A glutamate projects from a helix of the nucleoid-associated protein HLPCO_001609, from the Terrabacteria group, placing a negative charge amid largely nonpolar neighbours. A nanobody (VHH) is modelled against this patch and an adjoining strand.

Target sequence: MNPQMLRKLQKMQKDMAKAQKELDESVFEATAGGGMVKVEVKGNREILSLDIDKDAIDPEDKDILQDTILAAINDAMRQIEEASSDVMGSFTGGMGMPGLF

Starting nanobody: EVQLVESGGGLVKPGGSLRLSCAASGFFLLLYSMAWFRQAPGKEREFVSKIRTSGSTDYADSVKGRFTISRDNAKNSLYLQMNSLRAEDTAVYYCARSPRSNPDSVDIWGQGTLVTVSS

A model of the two together, with the target as the first chain:
């Protein structure tokens, strides 16, 4: 392997590690129920916050609130998976970090 | 190496349209809240529009219905479509990135692109 190829491979590994860290630390937000529920989830899947609108809290409609919370959480998780695929896909496609090649 | 570069500014007549672009390098734009701000001569820099990681958007009241923020993750670029332009839209427009820990602040600014709305 020539020296130029080795430097490119080492740079790619370093950039992938940086991109994974940035993904893990990024915050993804989702809402459901017309904004009644909002969640924030880190790319490493740690749920940072759950905000429930006071008007969404009705003891007679527990199941609706539960479904709304699940929808918001699952939407955030789907966003993270899509972002992970996009970020890591740029390295498998040979593009690397934007603007660095 | 983290950089935002705006383009697409120019002279346009009232009622006209312009599309601003912002090319991001050194980071993945999709992982950050991104925004446009503007600064008219002699005035403070003001918020125009924001797009969050979710794709949800906000607009200043003065531009709502006329401006559309968007992004293209494959091109790592942010856009502002400006329609029905008015003289009061004349300003230098800045692309901005929010830090991951505080999406209401700005940690990276572009150099700006000038939009002049004049007959």
């Amino acid at each position: 392997m020539n020296p130029q190829m080795l430097r490119k491979l080492q740079k790619m590994q370093k950039d992938m590690a940086k991109a994974q860290k940035e993904l893990d630390e990024s915050v993804f937000e989702a809402t459901a129920g017309g904004g009644m529920v909002k969640v924030e989830v880190k790319g490493n899947r740690e749920i940072l916050s759950l905000d429930i609108d006071k008007d969404a809290i009705d003891p007679e409609d527990k199941d609706i609130l539960q479904d709304t919370i699940l929808a918001a959480i699952n939407d955030a998780m789907r966003q993270i998976e899509e972002a992970s695929s996009d970020v890591m896909g740029s390295f498998t496609g040979g593009m690397g970090m934007p603007g660095l090649f | 190496e983290v950089q935002l570069v705006e383009s697409g500014g120019g002279l346009v007549k009232p009622g006209g349209s312009l599309r601003l672009s912002c090319a991001a390098s050194g980071f993945f734009l999709l992982l950050y809240s991104m925004a446009w701000f503007r600064q008219a001569p002699g005035k403070e820099r003001e918020f125009v529009s924001k797009i969050r990681t979710s794709g949800s958007t906000d607009y200043a009241d003065s531009v709502k219905g006329r401006f559309t923020i968007s992004r293209d993750n494959a091109k790592n670029s942010l856009y502002l479509q400006m329609n029905s332009l008015r003289a009061e839209d004349t300003a230098v427009y800045y692309c901005a990135r929010s830090p991951r820990s505080n999406p209401d602040s700005v940690d990276i600014w572009g150099q700006g692109t000038l939009v002049t709305v004049s007959s």

All structures and outcomes here are computed, so statements about binding describe predicted interfaces that no experiment has tested. Numbering runs sequentially along each chain, without an antibody scheme, and residues belong to the nanobody unless assigned to the target.

At the start, Phe28, Leu30 and Leu31 of CDR1 lie against the target's helices, while Gly26 meets its C-terminal segment. Arg52 of CDR2 and Arg100 of CDR3 form salt bridges with target Glu29 and Glu25, respectively. Each mutant is built from the best design so far and compared with it.

The mutation L30P decreases predicted affinity. Leu30 rests on target Ala83 and Asp86, and with proline the nanobody cannot be placed reliably. Proline has less reach and restricts the backbone, either of which could unsettle CDR1.

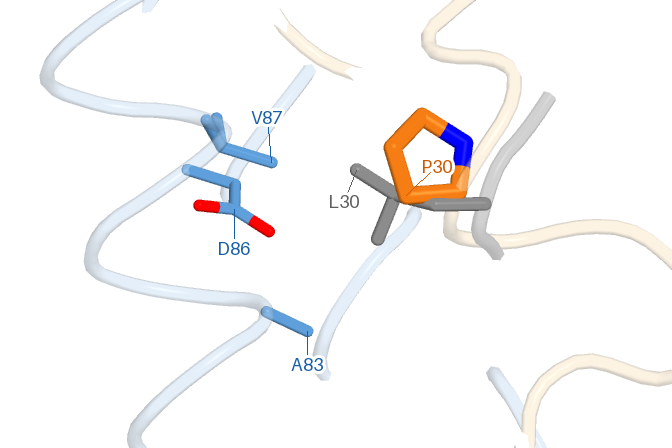
L30P is shown near target Ala83, Asp86 and Val87, with the old side chain gray, the new one orange and target residues blue. Throughout, dashed lines are the polar contacts of just the one model drawn; a bond that most other predictions lack is treated as absent in the text.

F28V with S54L underperforms in silico. Phe28 touches target Ala19, Val87, Ser90, Phe91, Met97 and Pro98, while Ser54 lies against target Glu29. The mutant has no dependable pose. Valine may be too small for that broad hydrophobic patch, although the leucine could also be responsible.

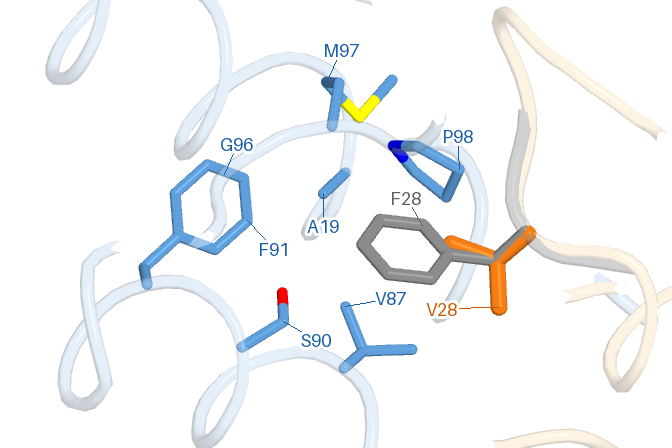
F28V is overlaid on the earlier pose near target Ala19, Val87, Phe91 and Met97.

With L31Y, the modelled interaction gets weaker. Leu31 nestles among target Glu22, Leu23, Ser26 and Val87, and its backbone hydrogen-bonds to that serine. No convincing arrangement emerges for tyrosine, whose long, rigid side chain may not fit there.

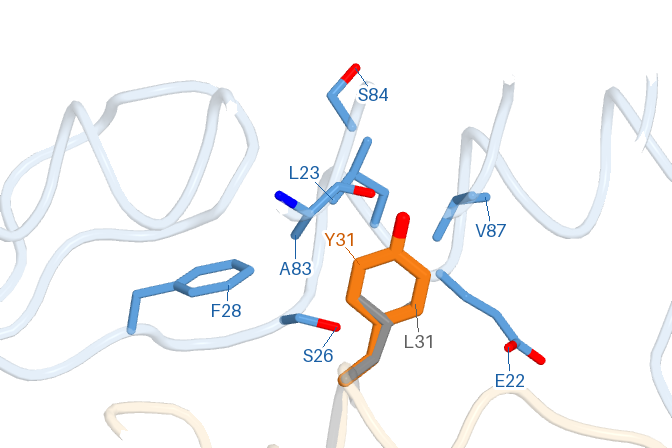
L31Y appears among target Glu22, Leu23, Ser26 and Val87.

Combining S54K and R100L is predicted to diminish binding. Lysine might be expected to suit nearby target Glu29, but leucine cannot reproduce the salt bridge from Arg100 to target Glu25. The docking becomes uncertain, and the two effects cannot be separated.

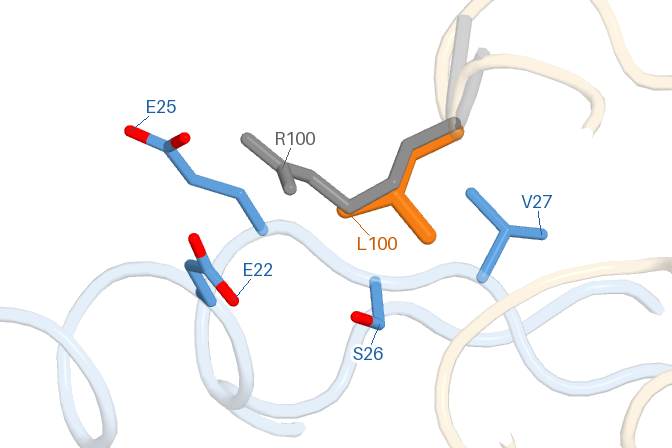
R100L is drawn beside target Glu22, Glu25, Ser26 and Val27.

P99I, in CDR3, greatly increases predicted affinity and is carried forward. Neither proline nor isoleucine touches the target steadily. Elsewhere, however, target Glu22 gains hydrogen bonds from Tyr32 and the Phe28 backbone, as well as packing from Phe28, while some packing on target Glu25, Ser26 and Ser90 is lost. The effect seems indirect: replacing proline may let the loops settle differently around the glutamate.

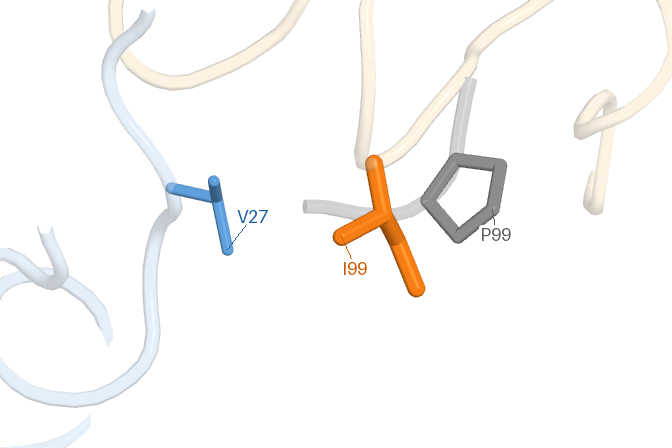
P99I is shown in the new pose with target Val27.

When F27R and T53L are introduced, the modelled interface deteriorates sharply. Phe27 only grazes target Glu22 and Pro98, and Thr53 sits against the target's Phe28. The mutant cannot be positioned with confidence. Leucine may crowd the target strand, or arginine may disturb the shape of CDR1.

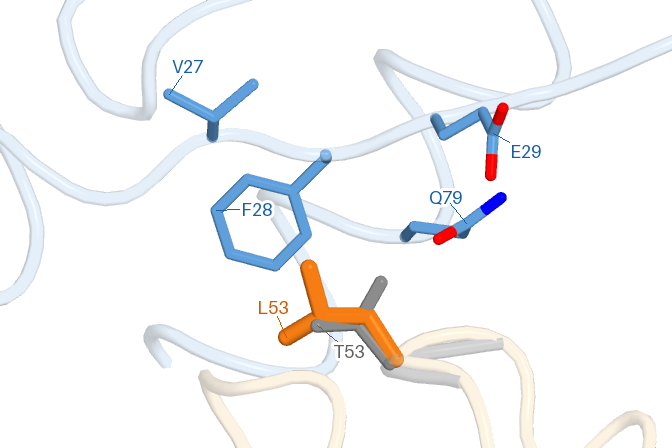
T53L appears beside target Val27, Phe28, Glu29 and Gln79.

The mutant carrying L30F and S54G outperforms in silico and becomes the best design so far. Leu30 at this stage touches target Ala83 and Val87; phenylalanine keeps both and adds target Asp86. Position 54 brushes target Gln79 before and after. Phe28 also regains target Ser90, and Arg100 reaches target Val27. A broader ring plausibly covers the helix better, though the glycine may contribute.

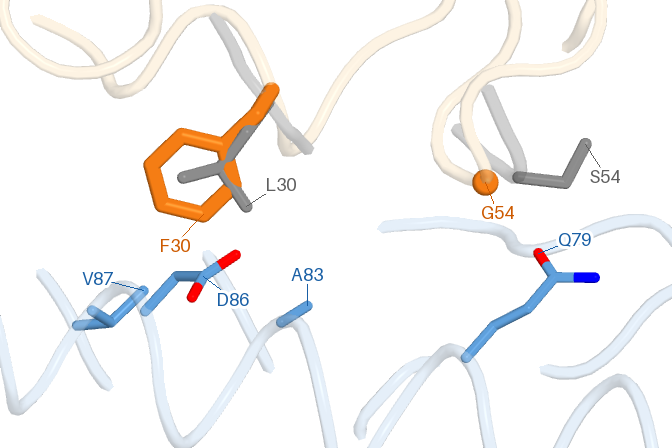
L30F and S54G are shown with target Gln79, Ala83, Asp86 and Val87.

Y32S with I99V leaves predicted affinity about the same, and neither is kept. Serine gives up the hydrogen bond and packing of Tyr32 on target Glu22, valine loses the faint contacts of Ile99, and Arg100 leaves target Val27. The tyrosine's bond thus appears dispensable here, perhaps because water can satisfy the glutamate instead.

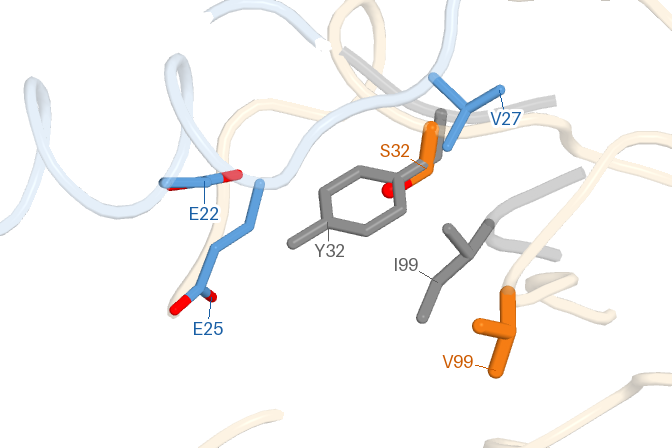
Y32S and I99V are drawn near target Glu22, Glu25 and Val27.

G26D and R52D together make the modelled interaction much weaker. Gly26 shares a backbone hydrogen bond with target Pro98, and Arg52 pairs with target Glu29. No reliable pose remains. Aspartate at 52 probably turns attraction into repulsion, while a side chain at 26 may obstruct the close approach of the backbones.

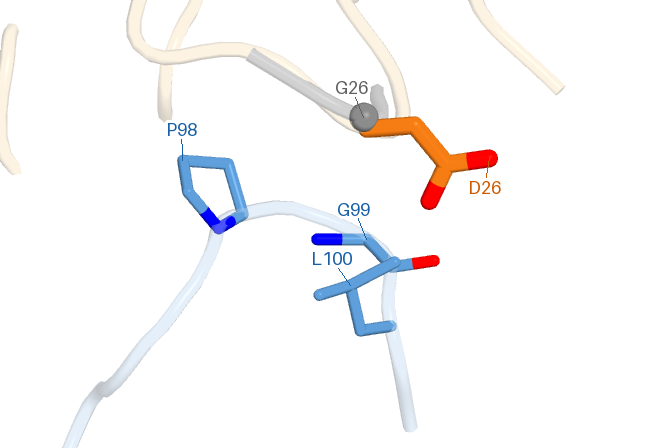
G26D appears next to target Pro98, Gly99 and Leu100.

Predicted affinity decreases steeply with G26M and G54T. Gly26 bonds to the target backbone, whereas Gly54 hardly reaches target Gln79, and replacing both leaves the placement unresolved. Two setbacks involving position 26 suggest that it needs glycine's small size or flexibility, but neither mutant isolates it.

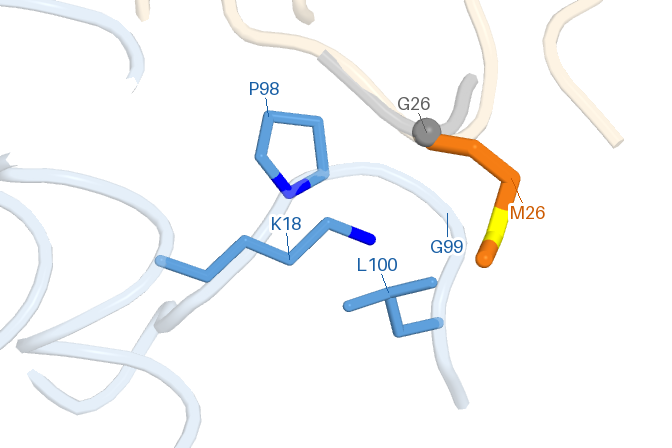
G26M is shown with target Lys18, Pro98, Gly99 and Leu100.

R52Q plus I99L is predicted to diminish binding. Glutamine reduces the salt bridge with target Glu29 to a hydrogen bond, and Leu99 finds no steady partner. Phe28 also loses its hold on target Glu22, and Leu31 leaves target Val87. The missing charge is a likely cause, but so is an indirect effect from position 99.

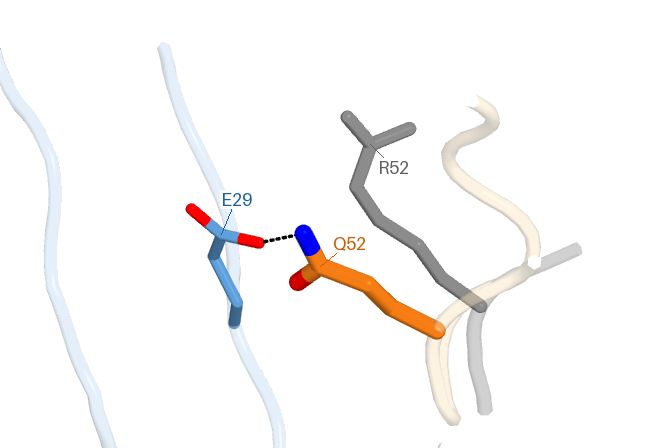
R52Q is drawn with target Glu29.

With F28I and I99P, the modelled interface deteriorates. Ile28 keeps only target Ala19 and Glu22 from the ring's many partners, and Pro99 makes no steady contact. The nanobody shifts, breaking the bond from Gly26 to target Pro98, while Arg100 moves from target Val27 back to target Glu25 and Ser26. Restoring the proline may undo the earlier loop adjustment.

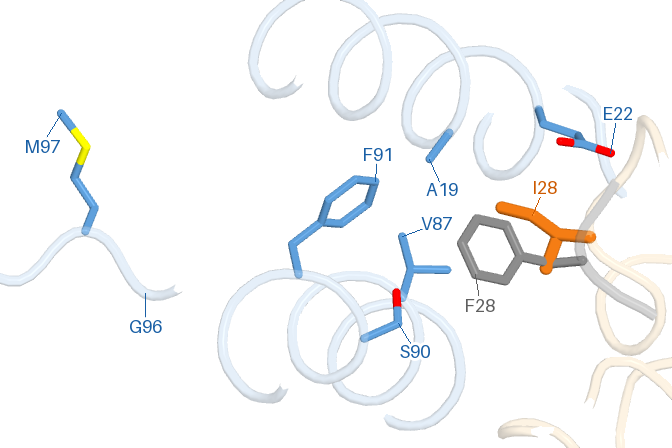
F28I appears among target Ala19, Glu22, Val87, Phe91 and Met97.

With F28I and P103Y, the modelled interface improves, and both mutations are carried forward. Ile28 now touches target Ala19, Glu22, Met97 and Leu100, retaining the backbone bond to the glutamate. Gly26 switches its backbone partner from target Pro98 to Gly99. Tyr103 in CDR3 has no steady target contact, so its role is unexplained. The same mutation at 28 can evidently fare differently depending on the CDR3 that accompanies it.

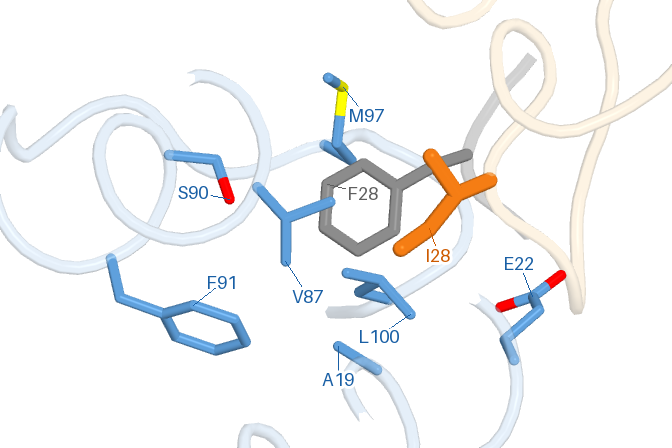
F28I is shown with target Ala19, Glu22, Met97 and Leu100.

The I28W and R100N mutant underperforms by a wide margin in silico. Tryptophan reaches target Val87, Phe91 and Pro98 but abandons target Glu22 and Leu100. Arg100, by now paired with target Glu40, gives way to an asparagine that merely skims target Val27. The pose shifts, and hydrogen bonds from Gly26 to target Gly99 and Ser101 to target Glu29 disappear. Added hydrophobic bulk apparently does not make up for these polar links.

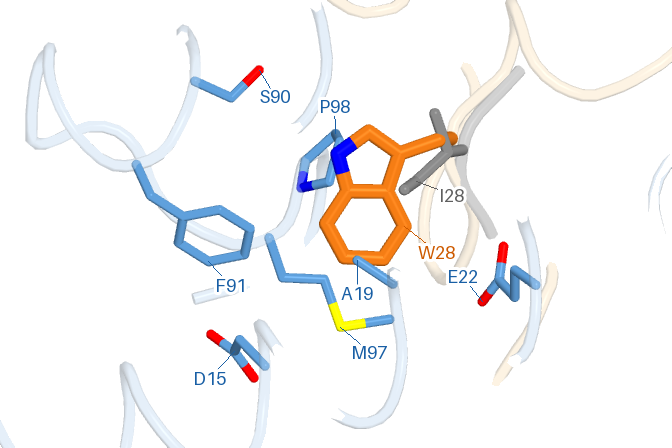
I28W is drawn near target Ala19, Glu22, Phe91, Met97 and Pro98.

I28R with Y32H weakens the modelled interaction. Both new residues still hydrogen-bond to target Glu22, and Arg28 adds a bond to target Ser90. However, packing on target Ala19, Met97 and Leu100 is lost, as is the bond from Gly26 to target Gly99. New CDR3 contacts with target Glu40 and Leu48 do not compensate, suggesting that a charged side chain serves the nonpolar patch poorly.

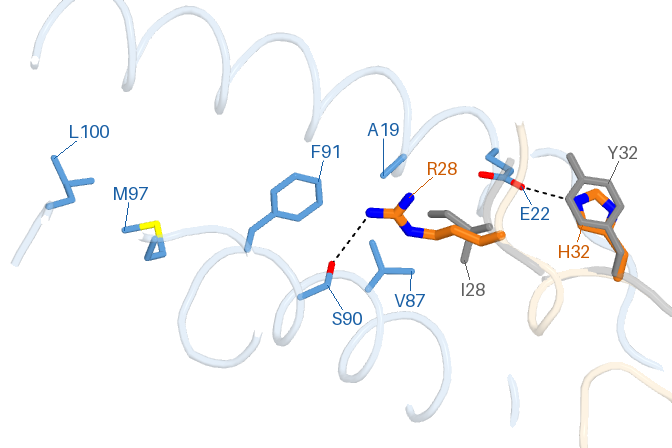
I28R and Y32H appear with target Ala19, Glu22, Ser90, Met97 and Leu100.

F30L together with L31K is predicted to diminish binding severely. Phe30 and Leu31 both lean on target Val87, and without them no trustworthy pose is found. Leucine at 30 supported a pose in earlier designs, so suspicion falls on Lys31, which would bring a charge against target Leu23 and Val87.

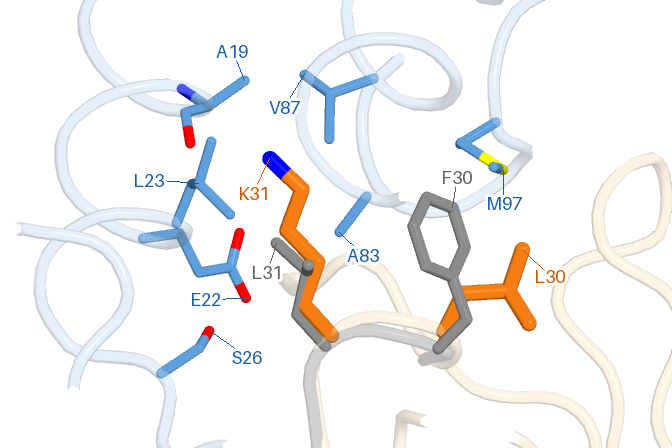
L31K and F30L are shown near target Glu22, Leu23, Ala83 and Val87.

The best design overall carries F28I, L30F, S54G, P99I and P103Y. It far outperforms the starting nanobody in silico, and its interface is predicted with moderate confidence.

Final sequence: EVQLVESGGGLVKPGGSLRLSCAASGFILFLYSMAWFRQAPGKEREFVSKIRTGGSTDYADSVKGRFTISRDNAKNSLYLQMNSLRAEDTAVYYCARSIRSNYDSVDIWGQGTLVTVSS

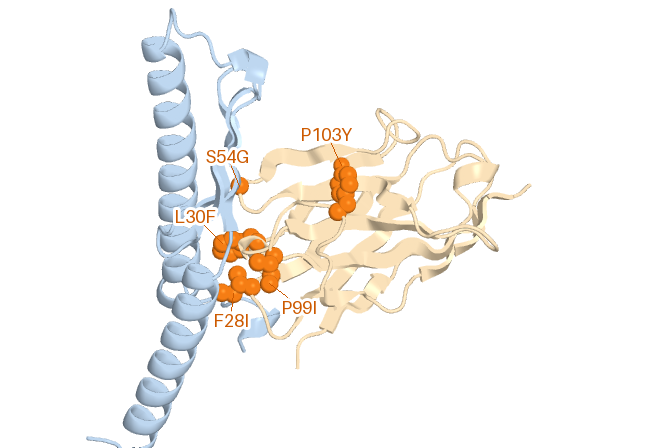
The whole final complex shows the target in pale blue, the nanobody in pale orange and the side chains changed from the start as orange spheres.

Against this target, the predictions favor a hydrophobic CDR1: isoleucine or phenylalanine at 28, depending on CDR3, with phenylalanine at 30 and leucine at 31. Polar links surround this core. Gly26 bonds to target Lys18 and Gly99, the backbone at 28 to target Glu22, and Thr53 to the backbone of target Val27, while Arg52 and Arg100 supply positive charge for target Glu29 and Glu40. Isoleucine is preferred to proline at 99 despite scarcely meeting the target, and position 32 appears tolerant of a smaller residue.

The predictions argue directly against proline at 30 and tyrosine at 31. Less certainly, because the evidence comes from paired mutations, they also discourage a side chain at 26, a charge at 28 or 31, tryptophan at 28, and the loss of either interface arginine.